# A nanobody against staphylococcal TRAP

## The starting interface

The starting nanobody had this sequence: QVQLVESGGGLVRPGGSLRLSCAASGSGIDIYASGWYRQAPGKQRELVARITKEGKAYYADSVKGRFTISRDNAKNAVYLQMNSLKPEDTAVYYCNAFIKRPVLEEYWGQGTQVTVSS

Its target was the Staphylococcus signal transduction protein TRAP: MKFYITYGTYGYLNQIQLNNENHDLLIFSGNDQSVMIEETNGETIFQQPKKFRVLTRLGSISSDDFHTLISIPTTEDHKYQLEKKLENYLPHSEEYDGFNTYRLLKPLQSNIYKVLLGFSSRKAYEDYKKSSAFREHFSKEAVRPLAGSSSAHASYLEQFFYPISKED

Predicted structure:
């Protein structure tokens, strides 16, 4: 199972989505650009995607949900420890109101892991972020020992993916 | 294909004890975070207890001090020891586990009935 991410203008990405209706392509509004994702066992149709292997799956990804993509930097010799840490305690939908989606994404050609979290609303994510589970497993502080350096750790990042507004 | 099988449910008097077991079928099974959930008739399913692969346990407030979750990694099994049972513990109890094959995904058992009545 592979996970692909590409960025671009909405018009560009929407045209790709419309021309490939047999692919499960989802578009969101990002901070600076639109984002499109594809989760598949096949080959991607993206030209220059960011590529990941799916390590953990919970729930479905809905274009109507709020998502956060957390970038977690590490080093080659800490990859196993980071994976173990992130797999040790997993969020569960029945524990946190509005939690719908989890993906742990292993990078194919870098040392930056991605965690995708999907929620019914941004407020539901902000409430989850206050939990001991988030603080202990996904926070910047929790992953600091595995970043390798202060400059590498500074690349810990959250990106927010919002539903695209529909005008009918 | 991987299946989770619960056992140990039944009828018990208030104040009694039961031990629930959950085992994963199949070879090469790695059980990660796991737990027990319950659903009474007409109610939403609720968390009872969770345990990490490394053995850290978490409990709902309603069962804390009465129930103990444990795991046996060699047997790929998860257990719930239920003591001082009350009528309000009556429910179908479901095992839940994350299993890596090769993607780490959530699996549910079919449930086992626990009935606490005099």

All complexes described here were modelled, and the binding outcomes are predictions drawn from them, not measurements. Residues are numbered sequentially along each chain, without an antibody numbering scheme.

The binder's CDR3 lay along a target strand running from V54 to L58. Binder L104 formed backbone hydrogen bonds with target L55 and R57 and rested against T56, E87 and L90. Beside it, binder V103 touched target T56 and R57, binder E106 met target L58, and binder F98 spanned target L58 and L90. Salt bridges joined binder K100 to target E87 and binder E105 to target R57.

The other contacts covered the target's helical and loop residues from E87 to E95. In CDR1, Y32 leaned on target E87 and A33 on target L90. CDR2 residue R50 hydrogen-bonded to the backbone of target L90 and paired with target E95, while framework residues Y37 and R45 engaged target H92 and E94, respectively.

## CDR1 beside the target loop

Round 1 changed A to S at position 33 and was predicted to be damaging. The alanine methyl had rested on target L90, whereas the serine variant could not be placed reliably. A small hydroxyl side chain may be a poor partner for that leucine, although no new contacts were available to confirm it. The starting design remained the baseline.

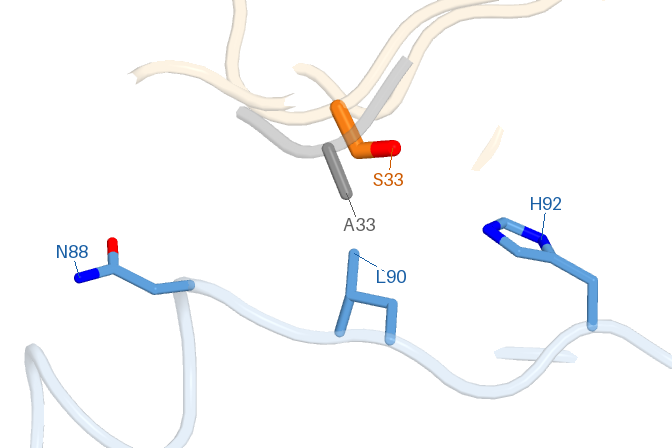
A to S at position 33 near target N88, L90 and H92, with the old side chain gray, the new one orange and target residues blue. Here and below, any dashes link polar atoms that lie close in one sampled model; only those that persist from model to model count as bonds in the text.

## CDR3 along the target strand

Round 2 combined F to I at position 98 with E to D at position 105, and the modelled interaction became much weaker. No dependable pose emerged. Isoleucine offers less surface to target L58 and L90, and the shorter aspartate may reach target R57 less easily, but this round could not separate the effects. Neither substitution was kept.

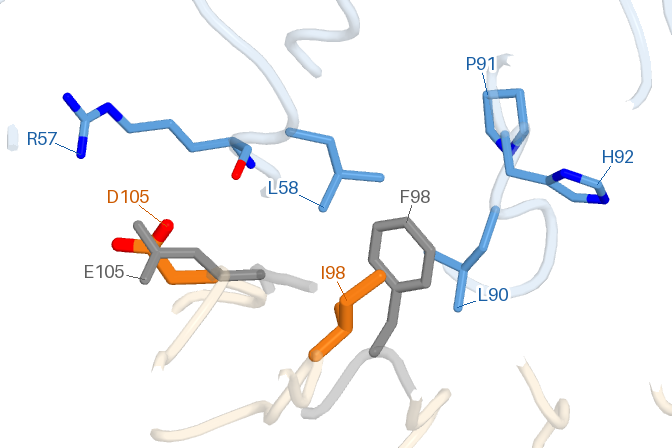
F to I at position 98 and E to D at position 105, with target R57, L58 and L90.

In round 3, V to M at position 103 and L to I at position 104 were together predicted to be advantageous. Methionine gave up valine's contact with target T56, retained R57 and reached M1, V54 and L55, plausibly because it is longer and more flexible. Isoleucine preserved leucine's backbone bonds and packing partners. Binder F98 also gained target H92, while binder R50 lost its bond to target L90 and binder E106 eased off target L58. Both substitutions entered the baseline.

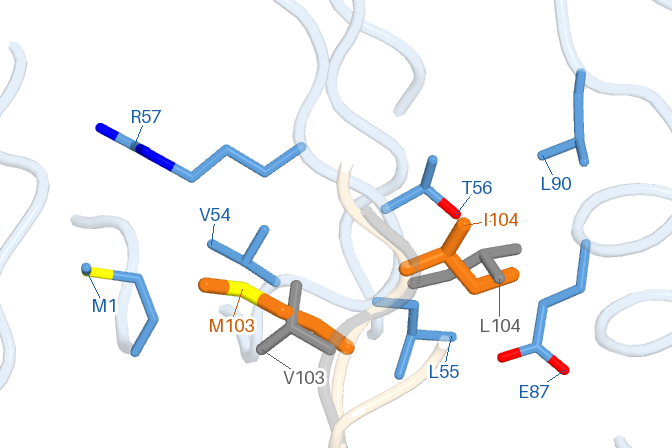
V to M at position 103 and L to I at position 104, with target M1, V54 to R57, E87 and L90.

Round 4 introduced N to I at position 96 and E to K at position 105, leaving the design far less likely to bind, by the model. Binder N96 had only grazed target H92, but E105 had paired with target R57. The variant had no reliable placement. Repulsion between lysine and arginine is a reasonable inference, though position 96 may have contributed. The pair was discarded.

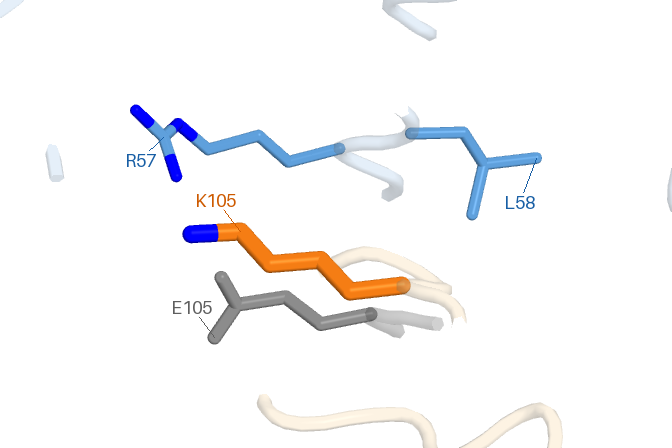
E to K at position 105, laid onto the earlier design's pose beside target R57 and L58.

Round 5 reverted I to L at position 104, which was predicted to be deleterious. The backbone bonds survived, as did packing against target T56 and L90, but contact with target E87 disappeared. Renewed contacts from binder A33, R45 and R50 did not compensate. This isolated a preference for isoleucine alongside M103, perhaps because branching near the backbone suits a strand conformation. I104 stayed.

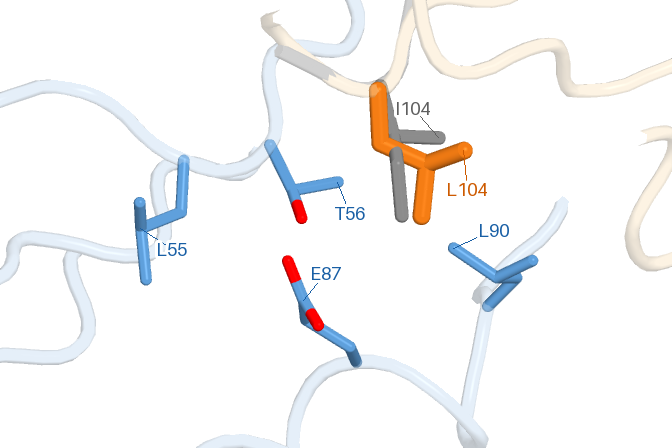
I to L at position 104, with target L55, T56, E87 and L90.

With E to W at position 105 and E to V at position 106, round 6 greatly weakened the modelled interaction. The acid that paired with target R57 was gone, as was a glutamate that only brushed target R57 and L58, and the pose became uncertain. Losing negative charge beside the arginine may have mattered, as may the bulk of tryptophan. The baseline stood.

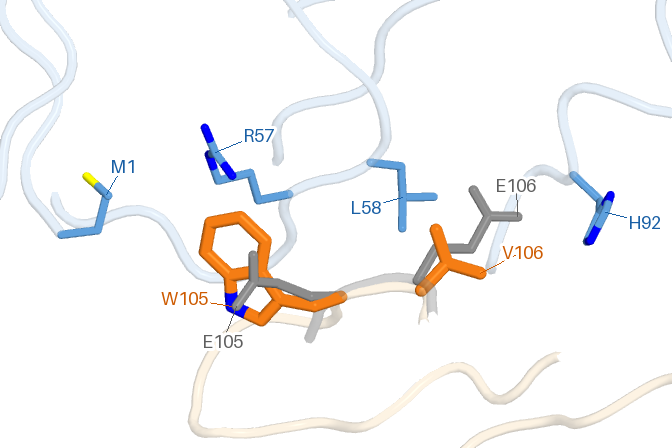
E to W at position 105 and E to V at position 106, laid onto the earlier design's pose near target M1, R57, L58 and H92.

## The surface around target L90 and H92

Round 7 changed Y to L at position 32 and was predicted to be beneficial. Tyrosine had leaned on target E87, whereas leucine settled against target L90, a nonpolar pairing that may explain the gain. Binder F98 added target P91 and binder E106 regained target L58, although binder I104 lost target L90. L32 was carried forward.

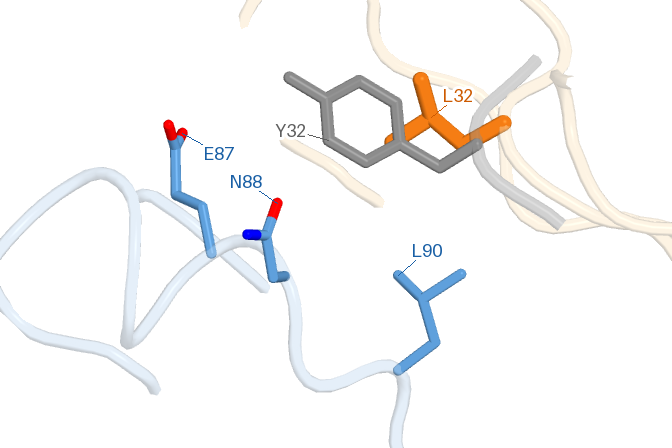
Y to L at position 32, with target E87, N88 and L90.

In round 8, F to I at position 98 with E to Q at position 106 was predicted to be neutral. Isoleucine held target L58 and L90 but lost P91 and H92, and glutamine only skimmed target R57 to G59. Target E94 gained contacts with binder Y37, L47 and R50 while losing W108, possibly offsetting the reduced packing. The pair was not adopted, but its tolerance pointed toward position 105 as the problem in round 2.

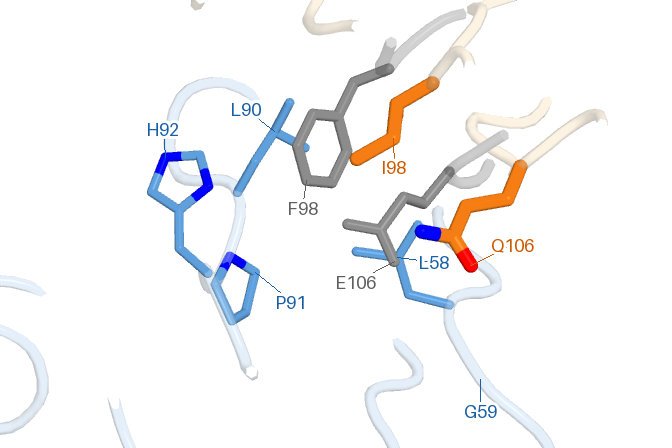
F to I at position 98 and E to Q at position 106, with target L58, G59 and L90 to H92.

Round 9 paired F to N at position 98 with I to V at position 104, and the modelled interaction got weaker. Asparagine retained only target L90. Valine kept the backbone bonds and target T56 but no longer reached E87. Binder Y37 gained a hydrogen bond to target H92, but binder R50 lost its salt bridge, and E106 and W108 lost packing. Reduced nonpolar surface at either substituted position could explain the result, and neither change was kept.

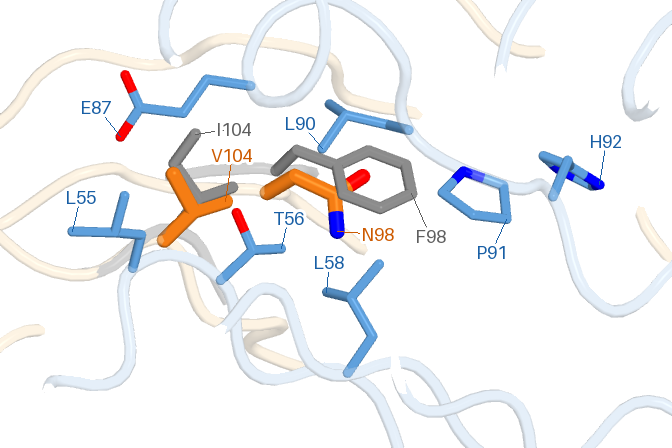
F to N at position 98 and I to V at position 104, with target T56, L58, E87 and L90 to H92.

After A to E at position 33 and E to Q at position 106 in round 10, the design was more likely to bind, by the model. Alanine had by then been only lightly touching target L90; glutamate packed against it and hydrogen-bonded to target H92, as its carbon stem and polar tip allow. Glutamine exchanged contact with target L58 for a hydrogen bond to target E94, where a neutral amide would also avoid charge repulsion. Binder I104 regained target L90. Neither substitution was tested alone, and both joined the baseline.

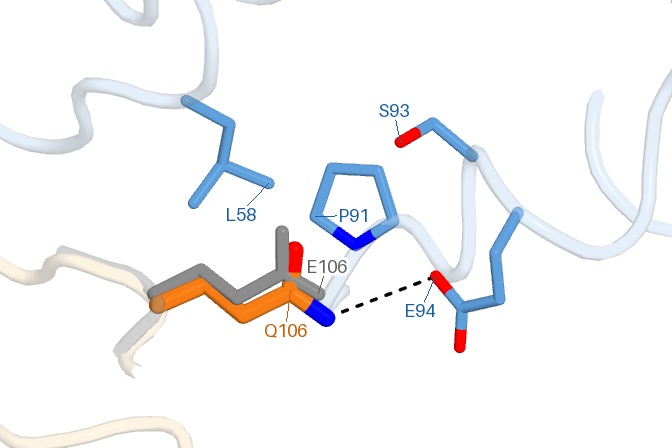
E to Q at position 106, with target L58, P91, S93 and E94.

## The central contacts and their margins

Round 11 changed A to T at position 57 and F to I at position 98, a combination predicted to be tolerated. Binder position 57, in CDR2, made no lasting target contact with either side chain. Isoleucine again lost target P91 and H92, while binder L47 and R50 picked up target E94, perhaps in compensation. The baseline was unchanged.

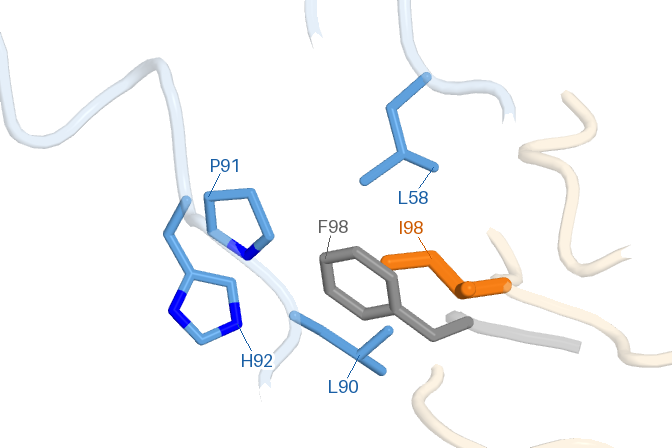
F to I at position 98, with target L58, L90, P91 and H92.

In round 12, S to M at position 34 and F to I at position 98 left the modelled interaction about as strong as before. Neither residue at position 34 steadily engaged the target. Isoleucine touched only target L90, and the salt bridge from binder E105 to target R57 disappeared. The contacts do not explain why these losses cost so little. The pair was not retained.

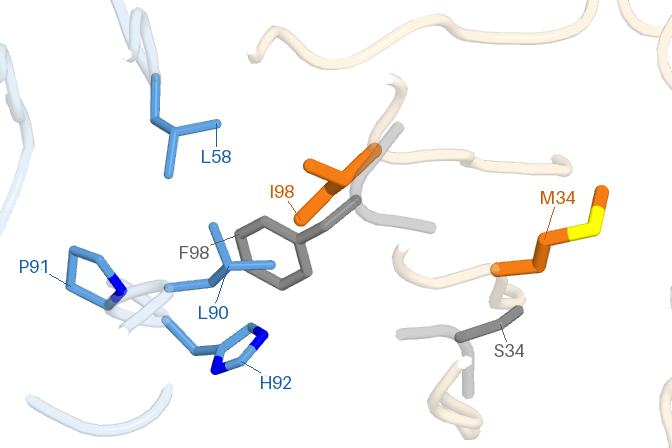
S to M at position 34 and F to I at position 98, with target L58 and L90 to H92.

Round 13 brought E to S at position 33 and I to D at position 104, and was predicted to be severely damaging. The variant had no trustworthy pose. Serine removed the side chain that reached target L90 and H92, while aspartate put a negative charge where isoleucine had fitted against target T56, L90 and the acidic E87. Either could have hurt, and both were dropped.

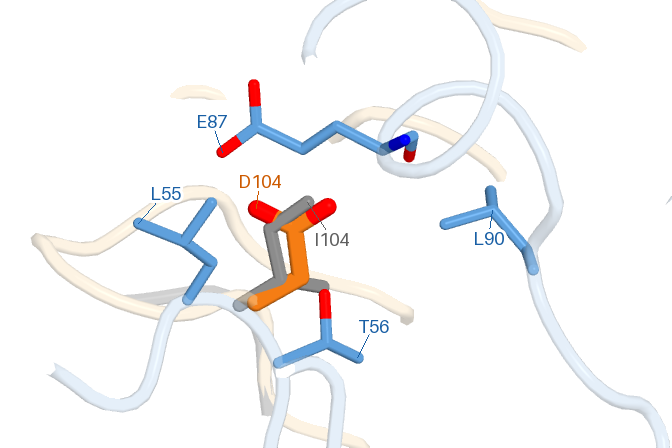
I to D at position 104, laid onto the earlier design's pose beside target L55, T56, E87 and L90.

For round 14, with F to I at position 98 and M to L at position 103, the prediction was neutral. Leucine kept target V54 and traded M1 and R57 for L55 and T56, suggesting that this surface accepts different nonpolar shapes. Isoleucine at 98 kept only target L58 and L90. Among other shifts, binder L47 and R50 gained target E94, and binder I104 lost target L90. The baseline held.

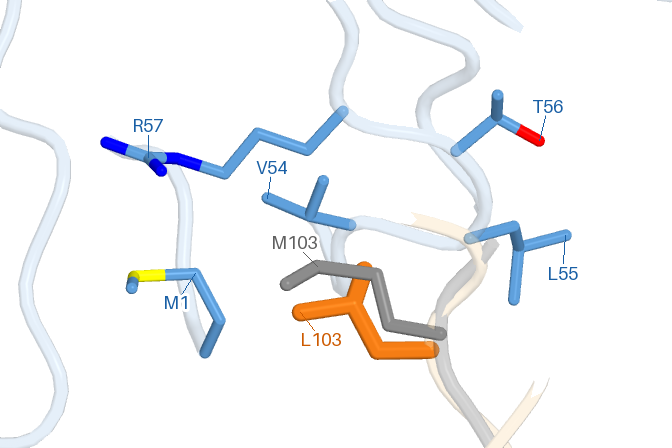
M to L at position 103, with target M1 and V54 to R57.

Round 15 changed P to A at position 102 and was predicted to be tolerated, without benefit. Neither residue made a persistent target contact, and binder M103 merely added target L55. Proline's rigidity seemed dispensable here, but the substitution was not adopted.

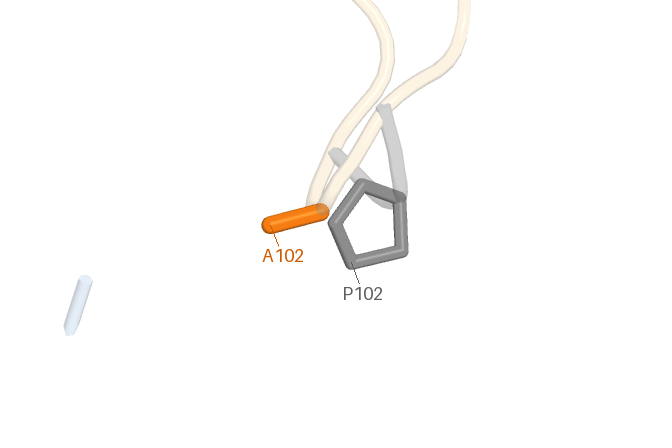
P to A at position 102, with no target residue close enough to be drawn.

## The interface as a whole

The best design came from round 10 and was, by the model, far more likely to bind than the start. It carried L32, E33, M103, I104 and Q106: QVQLVESGGGLVRPGGSLRLSCAASGSGIDILESGWYRQAPGKQRELVARITKEGKAYYADSVKGRFTISRDNAKNAVYLQMNSLKPEDTAVYYCNAFIKRPMIEQYWGQGTQVTVSS

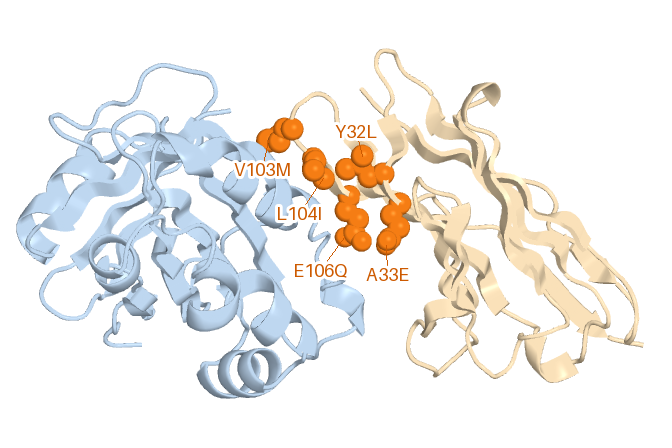
The whole final complex, with the target pale blue, the binder pale orange and side chains that differ from the start as orange spheres.

The predictions favored a CDR3 whose backbone paired with the target strand at L55 and R57. Isoleucine suited binder position 104 better than leucine, and methionine or leucine served at 103. Around target L90, they favored leucine at binder position 32 and a hydrophobic residue at 98, where phenylalanine reached furthest and isoleucine was usually tolerated.

Polar contacts surrounded this packing. Binder E33 and Q106 were favored together, bonding to target H92 and E94. Binder K100 and R50 paired with target E87 and E95, and framework Y37 and W108 met target E94, though these positions were never varied. Glutamate was the safest choice at binder position 105: every variant replacing it was predicted to be much weaker, although each carried another substitution and the salt bridge itself was once lost without penalty.

The predictions argued against serine at binder position 33 and, on evidence from paired substitutions only, against asparagine at 98 and valine or aspartate at 104. Changes at binder positions 34, 57 and 102, which lacked steady target contacts, brought no predicted gain.